Side-chain substitutions in a minibinder against a Sphingomonas DUF3168 protein

The starting design is a helical minibinder of 88 residues, and prediction finds no settled way for it to sit on its target, a DUF3168 domain-containing protein from Sphingomonas. All structures and binding outcomes here are computed, and none has been measured.

Target sequence, possibly one domain of the protein: MSAGAVLYAATLAHLRRRTRVFAAPPLRAAMPRVTLDDPMLGAADASGVSGRVGTIAVTYTDVGEQPERLRALIVAVETAMETMPADLGAEGWRLAGLRLARSRLVRGKAEHWIGTSTFAVRMFRIN

Starting binder: SFSDLYEKLSPEEVRKVLRERLKKYGIDFEDVLKKVYAKAADPAFAERELRQLAKFIELLDGMPPKEFKEQLEHQLKRIEKKAKARRQ

Predicted structure:
Amino acid sequence: MSAGAVLYAATLAHLRRRTRVFAAPPLRAAMPRVTLDDPMLGAADASGVSGRVGTIAVTYTDVGEQPERLRALIVAVETAMETMPADLGAEGWRLAGLRLARSRLVRGKAEHWIGTSTFAVRMFRIN
Amino acid sequence: SFSDLYEKLSPEEVRKVLRERLKKYGIDFEDVLKKVYAKAADPAFAERELRQLAKFIELLDGMPPKEFKEQLEHQLKRIEKKAKARRQ
Repeated sequence: MSAGAVLYAATLAHLRRRTRVFAAPPLRAAMPRVTLDDPMLGAADASGVSGRVGTIAVTYTDVGEQPERLRALIVAVETAMETMPADLGAEGWRLAGLRLARSRLVRGKAEHWIGTSTFAVRMFRIN
Repeated sequence: SFSDLYEKLSPEEVRKVLRERLKKYGIDFEDVLKKVYAKAADPAFAERELRQLAKFIELLDGMPPKEFKEQLEHQLKRIEKKAKARRQ
């Protein structure tokens, strides 16, 4: 598995213990909707160490006059991410750090609401 | 990329990165330097390993101090193993 796939699977499993999270935008999922996006990782290798740095993001969508349900989901997801385990569960990958880099909630067209939580990630594996 | 930046640093810049990061964790850079040179097969090997160590430490920035120290010790042992293999 790629480092990104390991991070994605561990994050998805961690978040699913608390809320319904989709691996990709579903064609017909009910609102509100929480989607875990694929990580965007770059190489940060050192001698004897595979390293990756980048981001993983969660996207939230809902409809309504007010984004009350999304605000609750954003808090729940961002709180859950604070307890991500360092052991990512596959192939010796570990988190070196994970932090919230950006949190944004905007009104889209009509009564659509879109939120995004972006987390900065550093991870490594001893070879 | 992250890796490419460290390949372009001068030896002095590598030492600056190491000193600053190790100080954050209460670790004396001179002790680390002595360990790397004591184990090295030659000075060129030691300088390459210092550069790789700087890359590694930057990756771990923000890690809890206990875990950071454990990972640093593992990396120093890896340097020793690599130096032994090079001499044989």

Each variant is made from the best design so far, the incumbent, and compared with it. Substitutions are always in the binder.

1. Leu60 to Phe, in helix 4, with Arg78 to Lys, in helix 5, is predicted to perform worse than the incumbent. The first adds aromatic bulk, and the second keeps a positive charge with fewer hydrogen-bond donors. Neither design docks reliably, so no contact accounts for the difference.

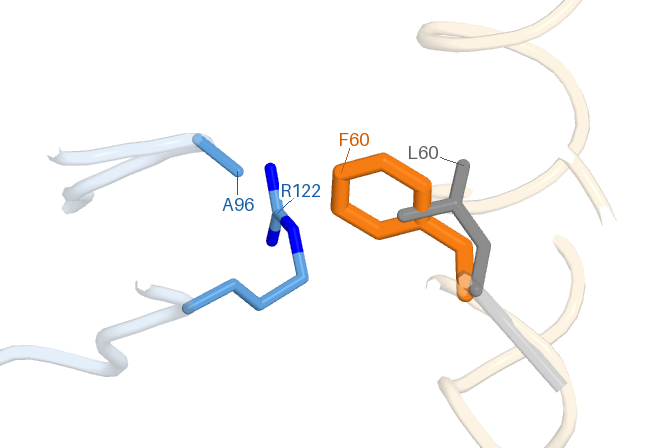
Leu60 to Phe near target Ala96 and Arg122, with the old binder laid onto the new pose; in all close-ups the old side chain is gray, the new one orange and the target's residues blue. Each close-up shows one of several predicted models, with close polar atoms joined by dashes; some don't hold up in repeat predictions, and the text doesn't count them.

2. With Glu49 to Ile and Leu59 to Ala in helix 4, and Lys82 to Glu in helix 5, predicted affinity falls. A charge is removed, a nonpolar side chain shortened and another charge reversed. The placement stays uncertain, and their effects cannot be separated.

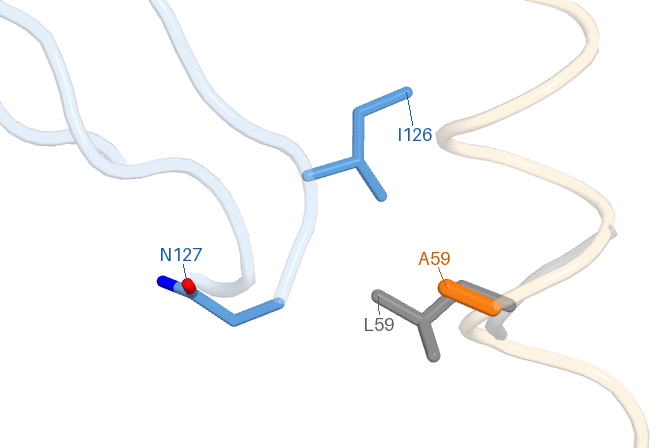
Leu59 to Ala with target Ile126 and Asn127, the old binder laid onto the new pose.

3. Gly62 to Tyr: computed binding holds steady, and the incumbent stays. A large ring replaces a flexible glycine in the loop between helices 4 and 5, without giving the binder a definite seat.

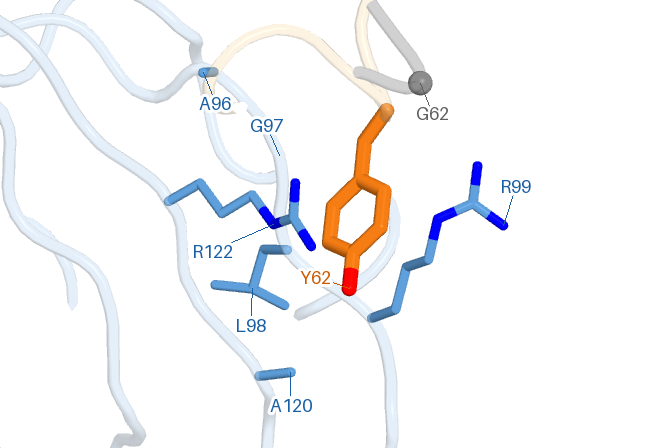
Gly62 to Tyr with target residues including Ala96, Leu98 and Arg122.

4. The verdict on Gln75 to Leu is reduced predicted binding. This helix 5 position loses an amide that can donate and accept hydrogen bonds. That may matter, but neither model is firm enough to identify a partner.

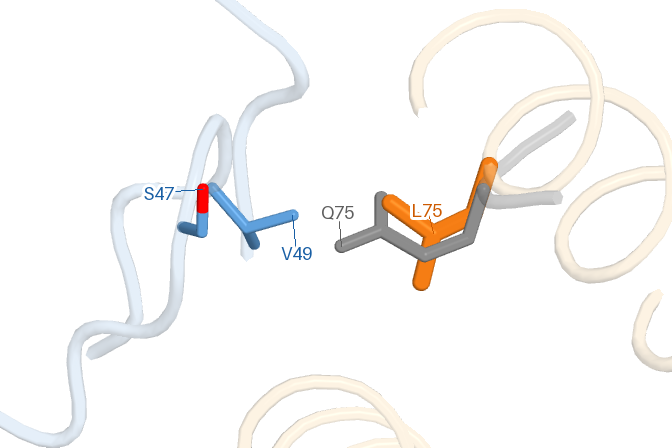
Gln75 to Leu with target Ser47 and Val49.

5. The variant combining Leu60 to Tyr and Asp61 to Asn does worse than the incumbent in prediction. Helix 4 gains a bulky ring at its end, and the adjoining loop loses a negative charge. The docking remains unresolved and implicates neither substitution in particular.

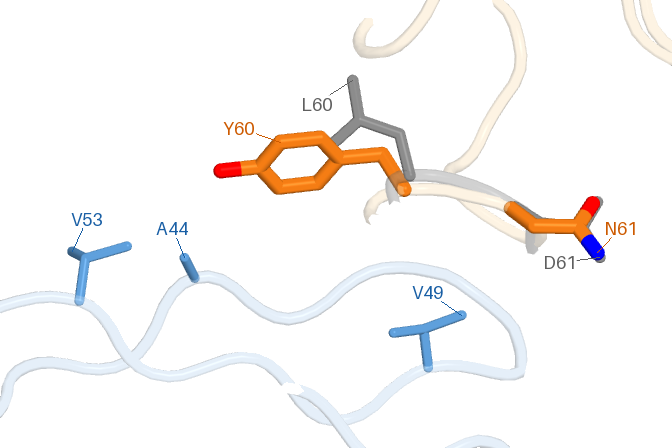
Leu60 to Tyr and Asp61 to Asn with target Ala44, Val49 and Val53, the old binder laid onto the new pose.

6. Under Phe2 to Tyr in helix 1, together with Glu49 to Ala and Leu60 to Tyr, modelled affinity drops. There is still no dependable interface to inspect. Every variant with a ring at position 60 has lost ground, though always in the company of other substitutions.

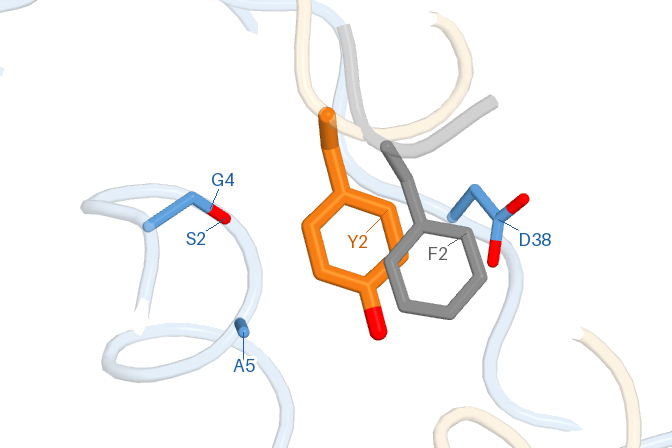
Phe2 to Tyr with target Ser2, Gly4, Ala5 and Asp38, the old binder laid onto the new pose.

7. Arg78 to Glu: predicted binding deteriorates. The charge on this helix 5 residue is reversed and its hydrogen-bond donors are removed. With both placements in doubt, the cause is unknown.

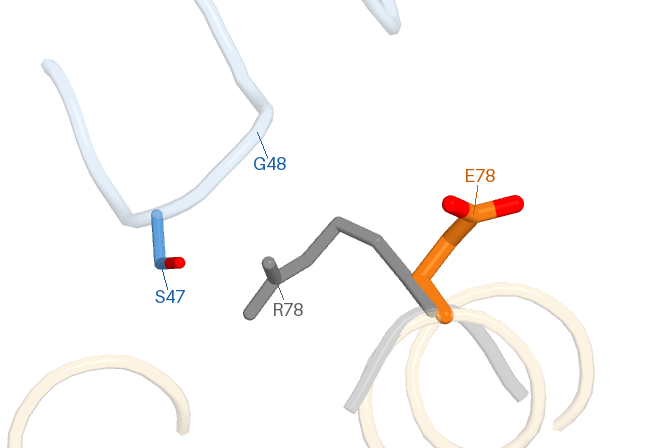
Arg78 to Glu with target Ser47 and Gly48.

8. For Asp4 to Glu with Asp61 to Asn, the predicted verdict is improved binding, and the variant becomes the incumbent. The binder now takes a defined position, in which the backbone of Asn61 hydrogen-bonds to target Arg122 and Glu4, in helix 1, has no lasting contact. Asn61 is the closer to the interface, but a backbone bond needs no particular side chain, and neither substitution is tested alone.

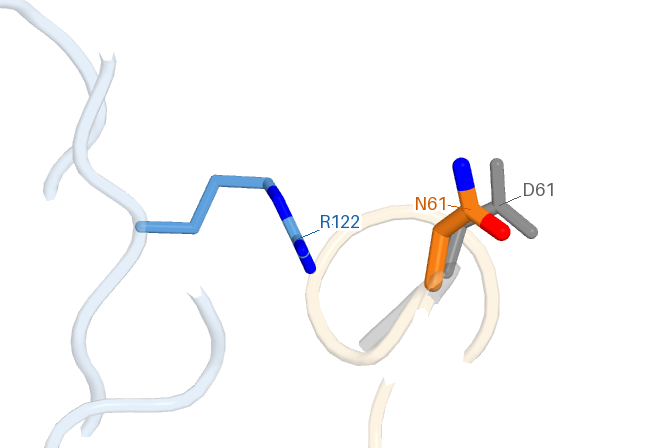
Asp61 to Asn with target Arg122.

9. The variant with Phe56 to Leu and Glu58 to Tyr, both in helix 4, is predicted to perform far worse, and it loses the defined position. In the incumbent, Phe56 rests against target Val49 and Ile126, while Glu58 only grazes target Arg122. Leucine may cover that nonpolar patch less well than the ring does, although Tyr58 could share the blame.

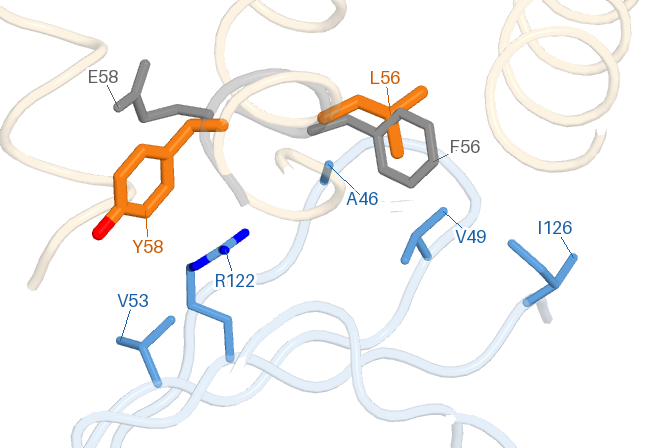
Phe56 to Leu and Glu58 to Tyr with target residues including Val49, Arg122 and Ile126.

10. With Glu49 to Arg and Met63 to Lys, computed affinity falls sharply and the docking becomes uncertain. Glu49 merely brushes target Ser47, whereas Met63, in the loop, lies against target Ala96 and Phe124. A charged lysine on that nonpolar surface is a plausible cause, though the reversal at position 49 may contribute.

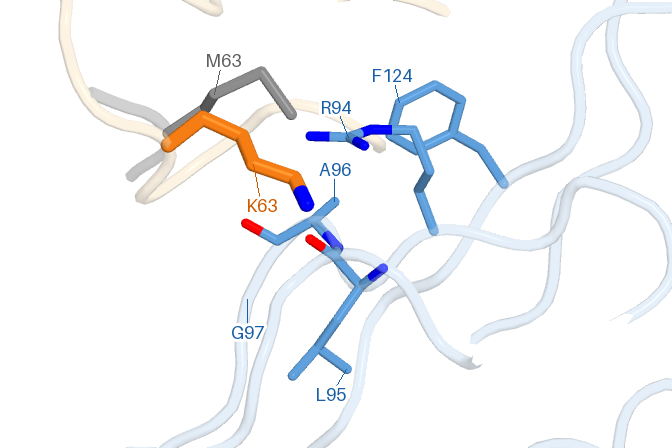
Met63 to Lys with target residues including Arg94, Ala96 and Phe124, the variant laid onto the earlier design's pose.

11. Ser3 to Ile with Arg78 to Leu: predicted binding deteriorates greatly, and no reliable placement survives. Ser3, in helix 1, skims target Ala43, Ala44 and Asp45. Arg78 leans on target Gly48 and hydrogen-bonds to the backbone of target Asn127. Leucine's side chain cannot make such a bond, and isoleucine might crowd the target, so either could be responsible.

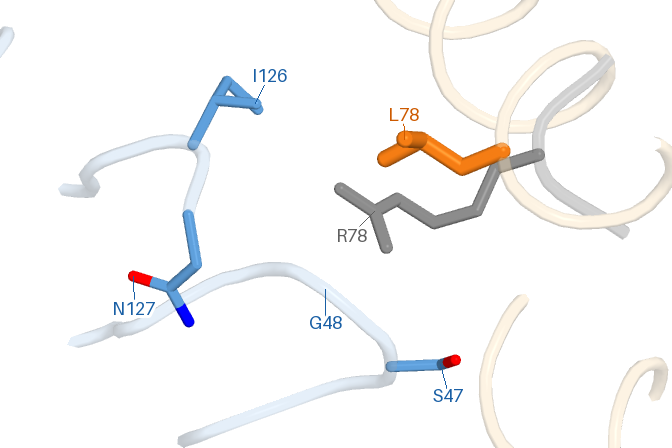
Arg78 to Leu with target Ser47, Gly48, Ile126 and Asn127.

12. The verdict on Leu60 to Ile is greatly improved predicted binding, and the substitution joins Glu4 and Asn61 in the incumbent. Both isomers press on target Phe124. Isoleucine branches closer to the backbone, which may fit that ring better, but the contacts alone do not explain so large a gain. It comes even though Arg78 loses its bond to the backbone of target Asn127.

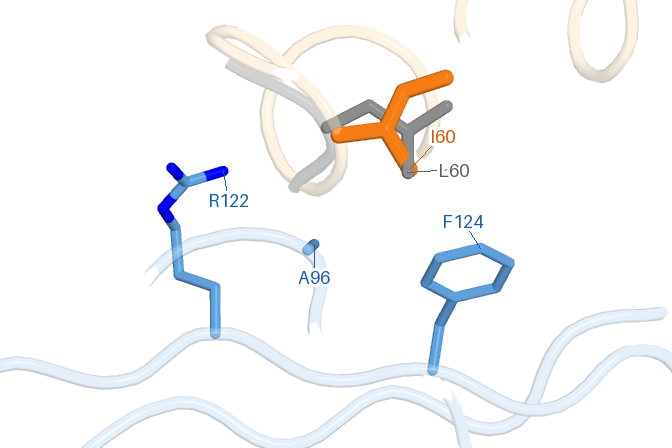
Leu60 to Ile with target Ala96, Arg122 and Phe124.

13. The Phe56 to Gln variant fares far worse than the incumbent in prediction. The ring that covered target Val49 and Ile126 gives way to a polar amide, and the binder no longer docks consistently. This substitution stands alone, so it supports the inference that the patch needs a large nonpolar partner.

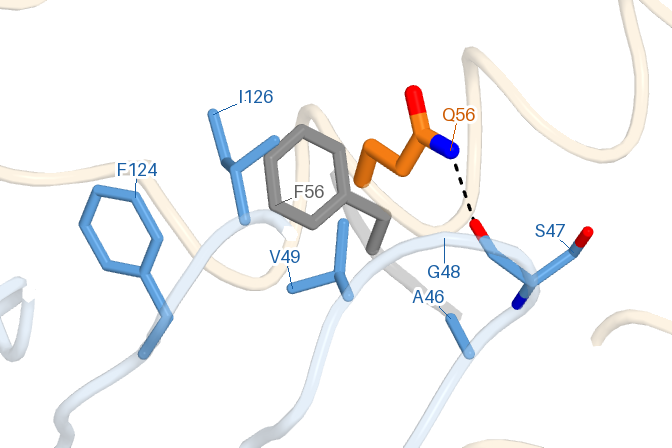
Phe56 to Gln with target residues including Val49, Phe124 and Ile126.

14. With Phe56 to Trp, Glu67 to Val and Gln75 to Met, modelled affinity drops steeply, and the binder sits differently. Trp56 meets target Ala44 and Val53 in place of Val49 and Ile126. In helix 5, Glu67's salt bridge to target Arg94 is exchanged for Val67 lying against target Ala46 and Val49. Gln75's hydrogen bond to the backbone of target Ser47 disappears, and Met75 finds no regular partner. An oversized ring, the lost polar anchors or both could explain the shift.

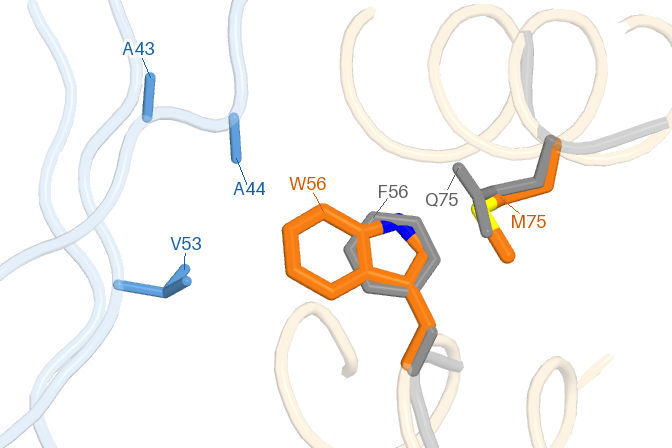
Phe56 to Trp and Gln75 to Met with target Ala43, Ala44 and Val53, the old binder laid onto the new pose.

15. Gln52 to Leu with Gln75 to Lys: computed binding weakens greatly, and the placement is lost. From helices 4 and 5, both glutamines hydrogen-bond to the backbone of target Ser47, and Gln52 also nestles against that residue. Neutral amides appear to suit this exposed loop, since leucine offers no polar group and lysine is charged and cannot accept a hydrogen bond.

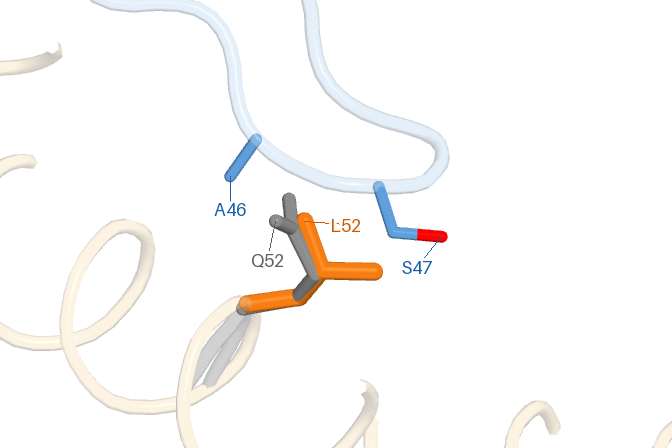
Gln52 to Leu with target Ala46 and Ser47, the variant laid onto the earlier design's pose.

16. On His74 to Leu, the predicted verdict is reduced binding. In helix 5, histidine scarcely reaches target Ile126, whereas leucine makes full contact, and Arg78 regains its bond to the backbone of target Asn127. Both changes look favorable, so the contacts leave the loss unexplained.

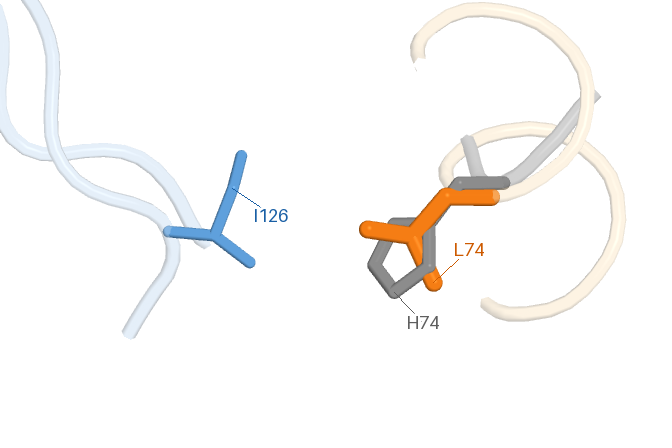
His74 to Leu with target Ile126.

17. The Leu59 to Ala variant is predicted to perform far worse, with no dependable docking. Leu59 lies along target Arg122 and hydrogen-bonds to it through its own backbone. Alanine retains that backbone, so the leucine side chain probably supplies the packing that holds the bond in place.

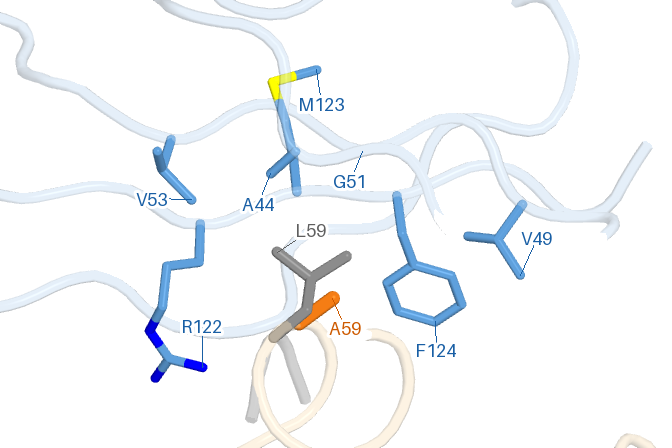
Leu59 to Ala with target residues including Val53, Arg122 and Phe124, the variant laid onto the earlier design's pose.

18. With Leu5 to Phe and Tyr6 to Phe in helix 1, and Arg48 to His in helix 4, predicted affinity rises, and all three pass into the incumbent. Positions 5 and 6 make no sustained target contact before or after, and His48 gains only a light touch on target Ser47. Better packing within the binder is conceivable, but the contacts say little and no substitution can be singled out.

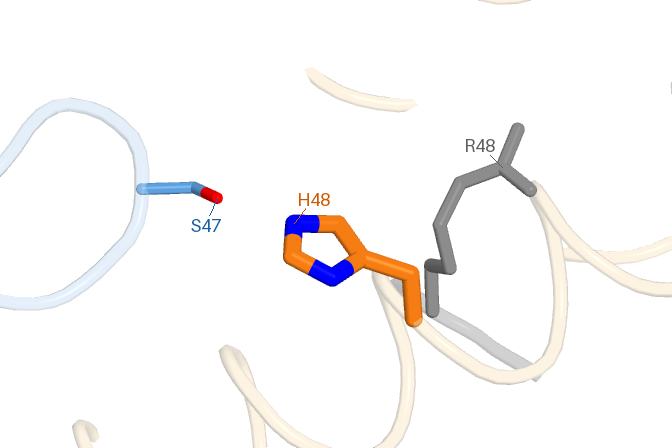
Arg48 to His with target Ser47.

19. Ala38 to Glu with Lys81 to Glu: predicted binding deteriorates greatly. These positions, in helices 3 and 5, have no persistent target contact in either design. The loss comes despite new hydrogen bonds from Arg78 to the backbone of target Gly48 and from Lys82 to target Ser47. The added negative charge may disturb the binder, but the interface shows no cause.

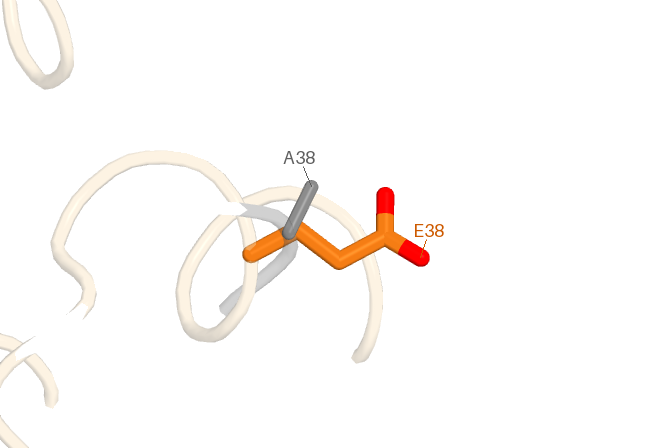
Ala38 to Glu, with no target residue close enough to be drawn.

The best design overall is variant 18, which carries Glu4, Phe5, Phe6, His48, Ile60 and Asn61. It is predicted to bind far better than the start, and its interface is modelled with confidence.

Final binder: SFSEFFEKLSPEEVRKVLRERLKKYGIDFEDVLKKVYAKAADPAFAEHELRQLAKFIELINGMPPKEFKEQLEHQLKRIEKKAKARRQ

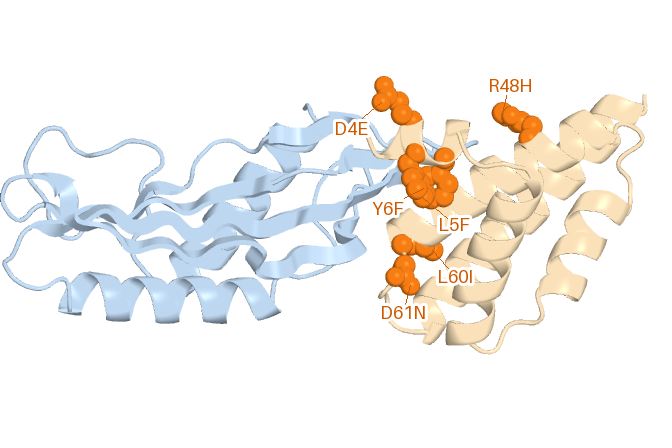
The whole final complex, with the target pale blue, the binder pale orange and the side chains that differ from the start as orange spheres.

The predictions favor a closely fitted nonpolar center on the target's strands. Binder Phe56 covers target Val49, Phe124 and Ile126, Ile60 meets target Phe124, Met63 spans target Ala96 and Phe124, and Leu59 lies along target Arg122. Single substitutions give the clearest support for phenylalanine at 56, leucine at 59 and isoleucine at 60. Binder Phe2 adds packing on target Ala44 and Val53, and Gln71 on target Phe124, though neither is tested alone.

Around this center, the models favor polar side chains that reach the target's loop backbone: Gln52 and Arg78 to Ser47, and Lys55 to Asp45. They also favor keeping glutamine at 75 and an acid at 67 to pair with target Arg94, while the backbones of binder Leu59 and Asn61 hold target Arg122.

The predictions disfavor a polar residue at 56 and a shortened one at 59. On weaker evidence from combined substitutions, they also count against resizing the ring at 56, placing a ring at 60 or a charge at 63, making the polar anchors nonpolar, and adding acids at 38 and 81. Extra contacts alone are a poor guide, since both leucine at 74 and the variant with those acids gain contacts while losing predicted affinity.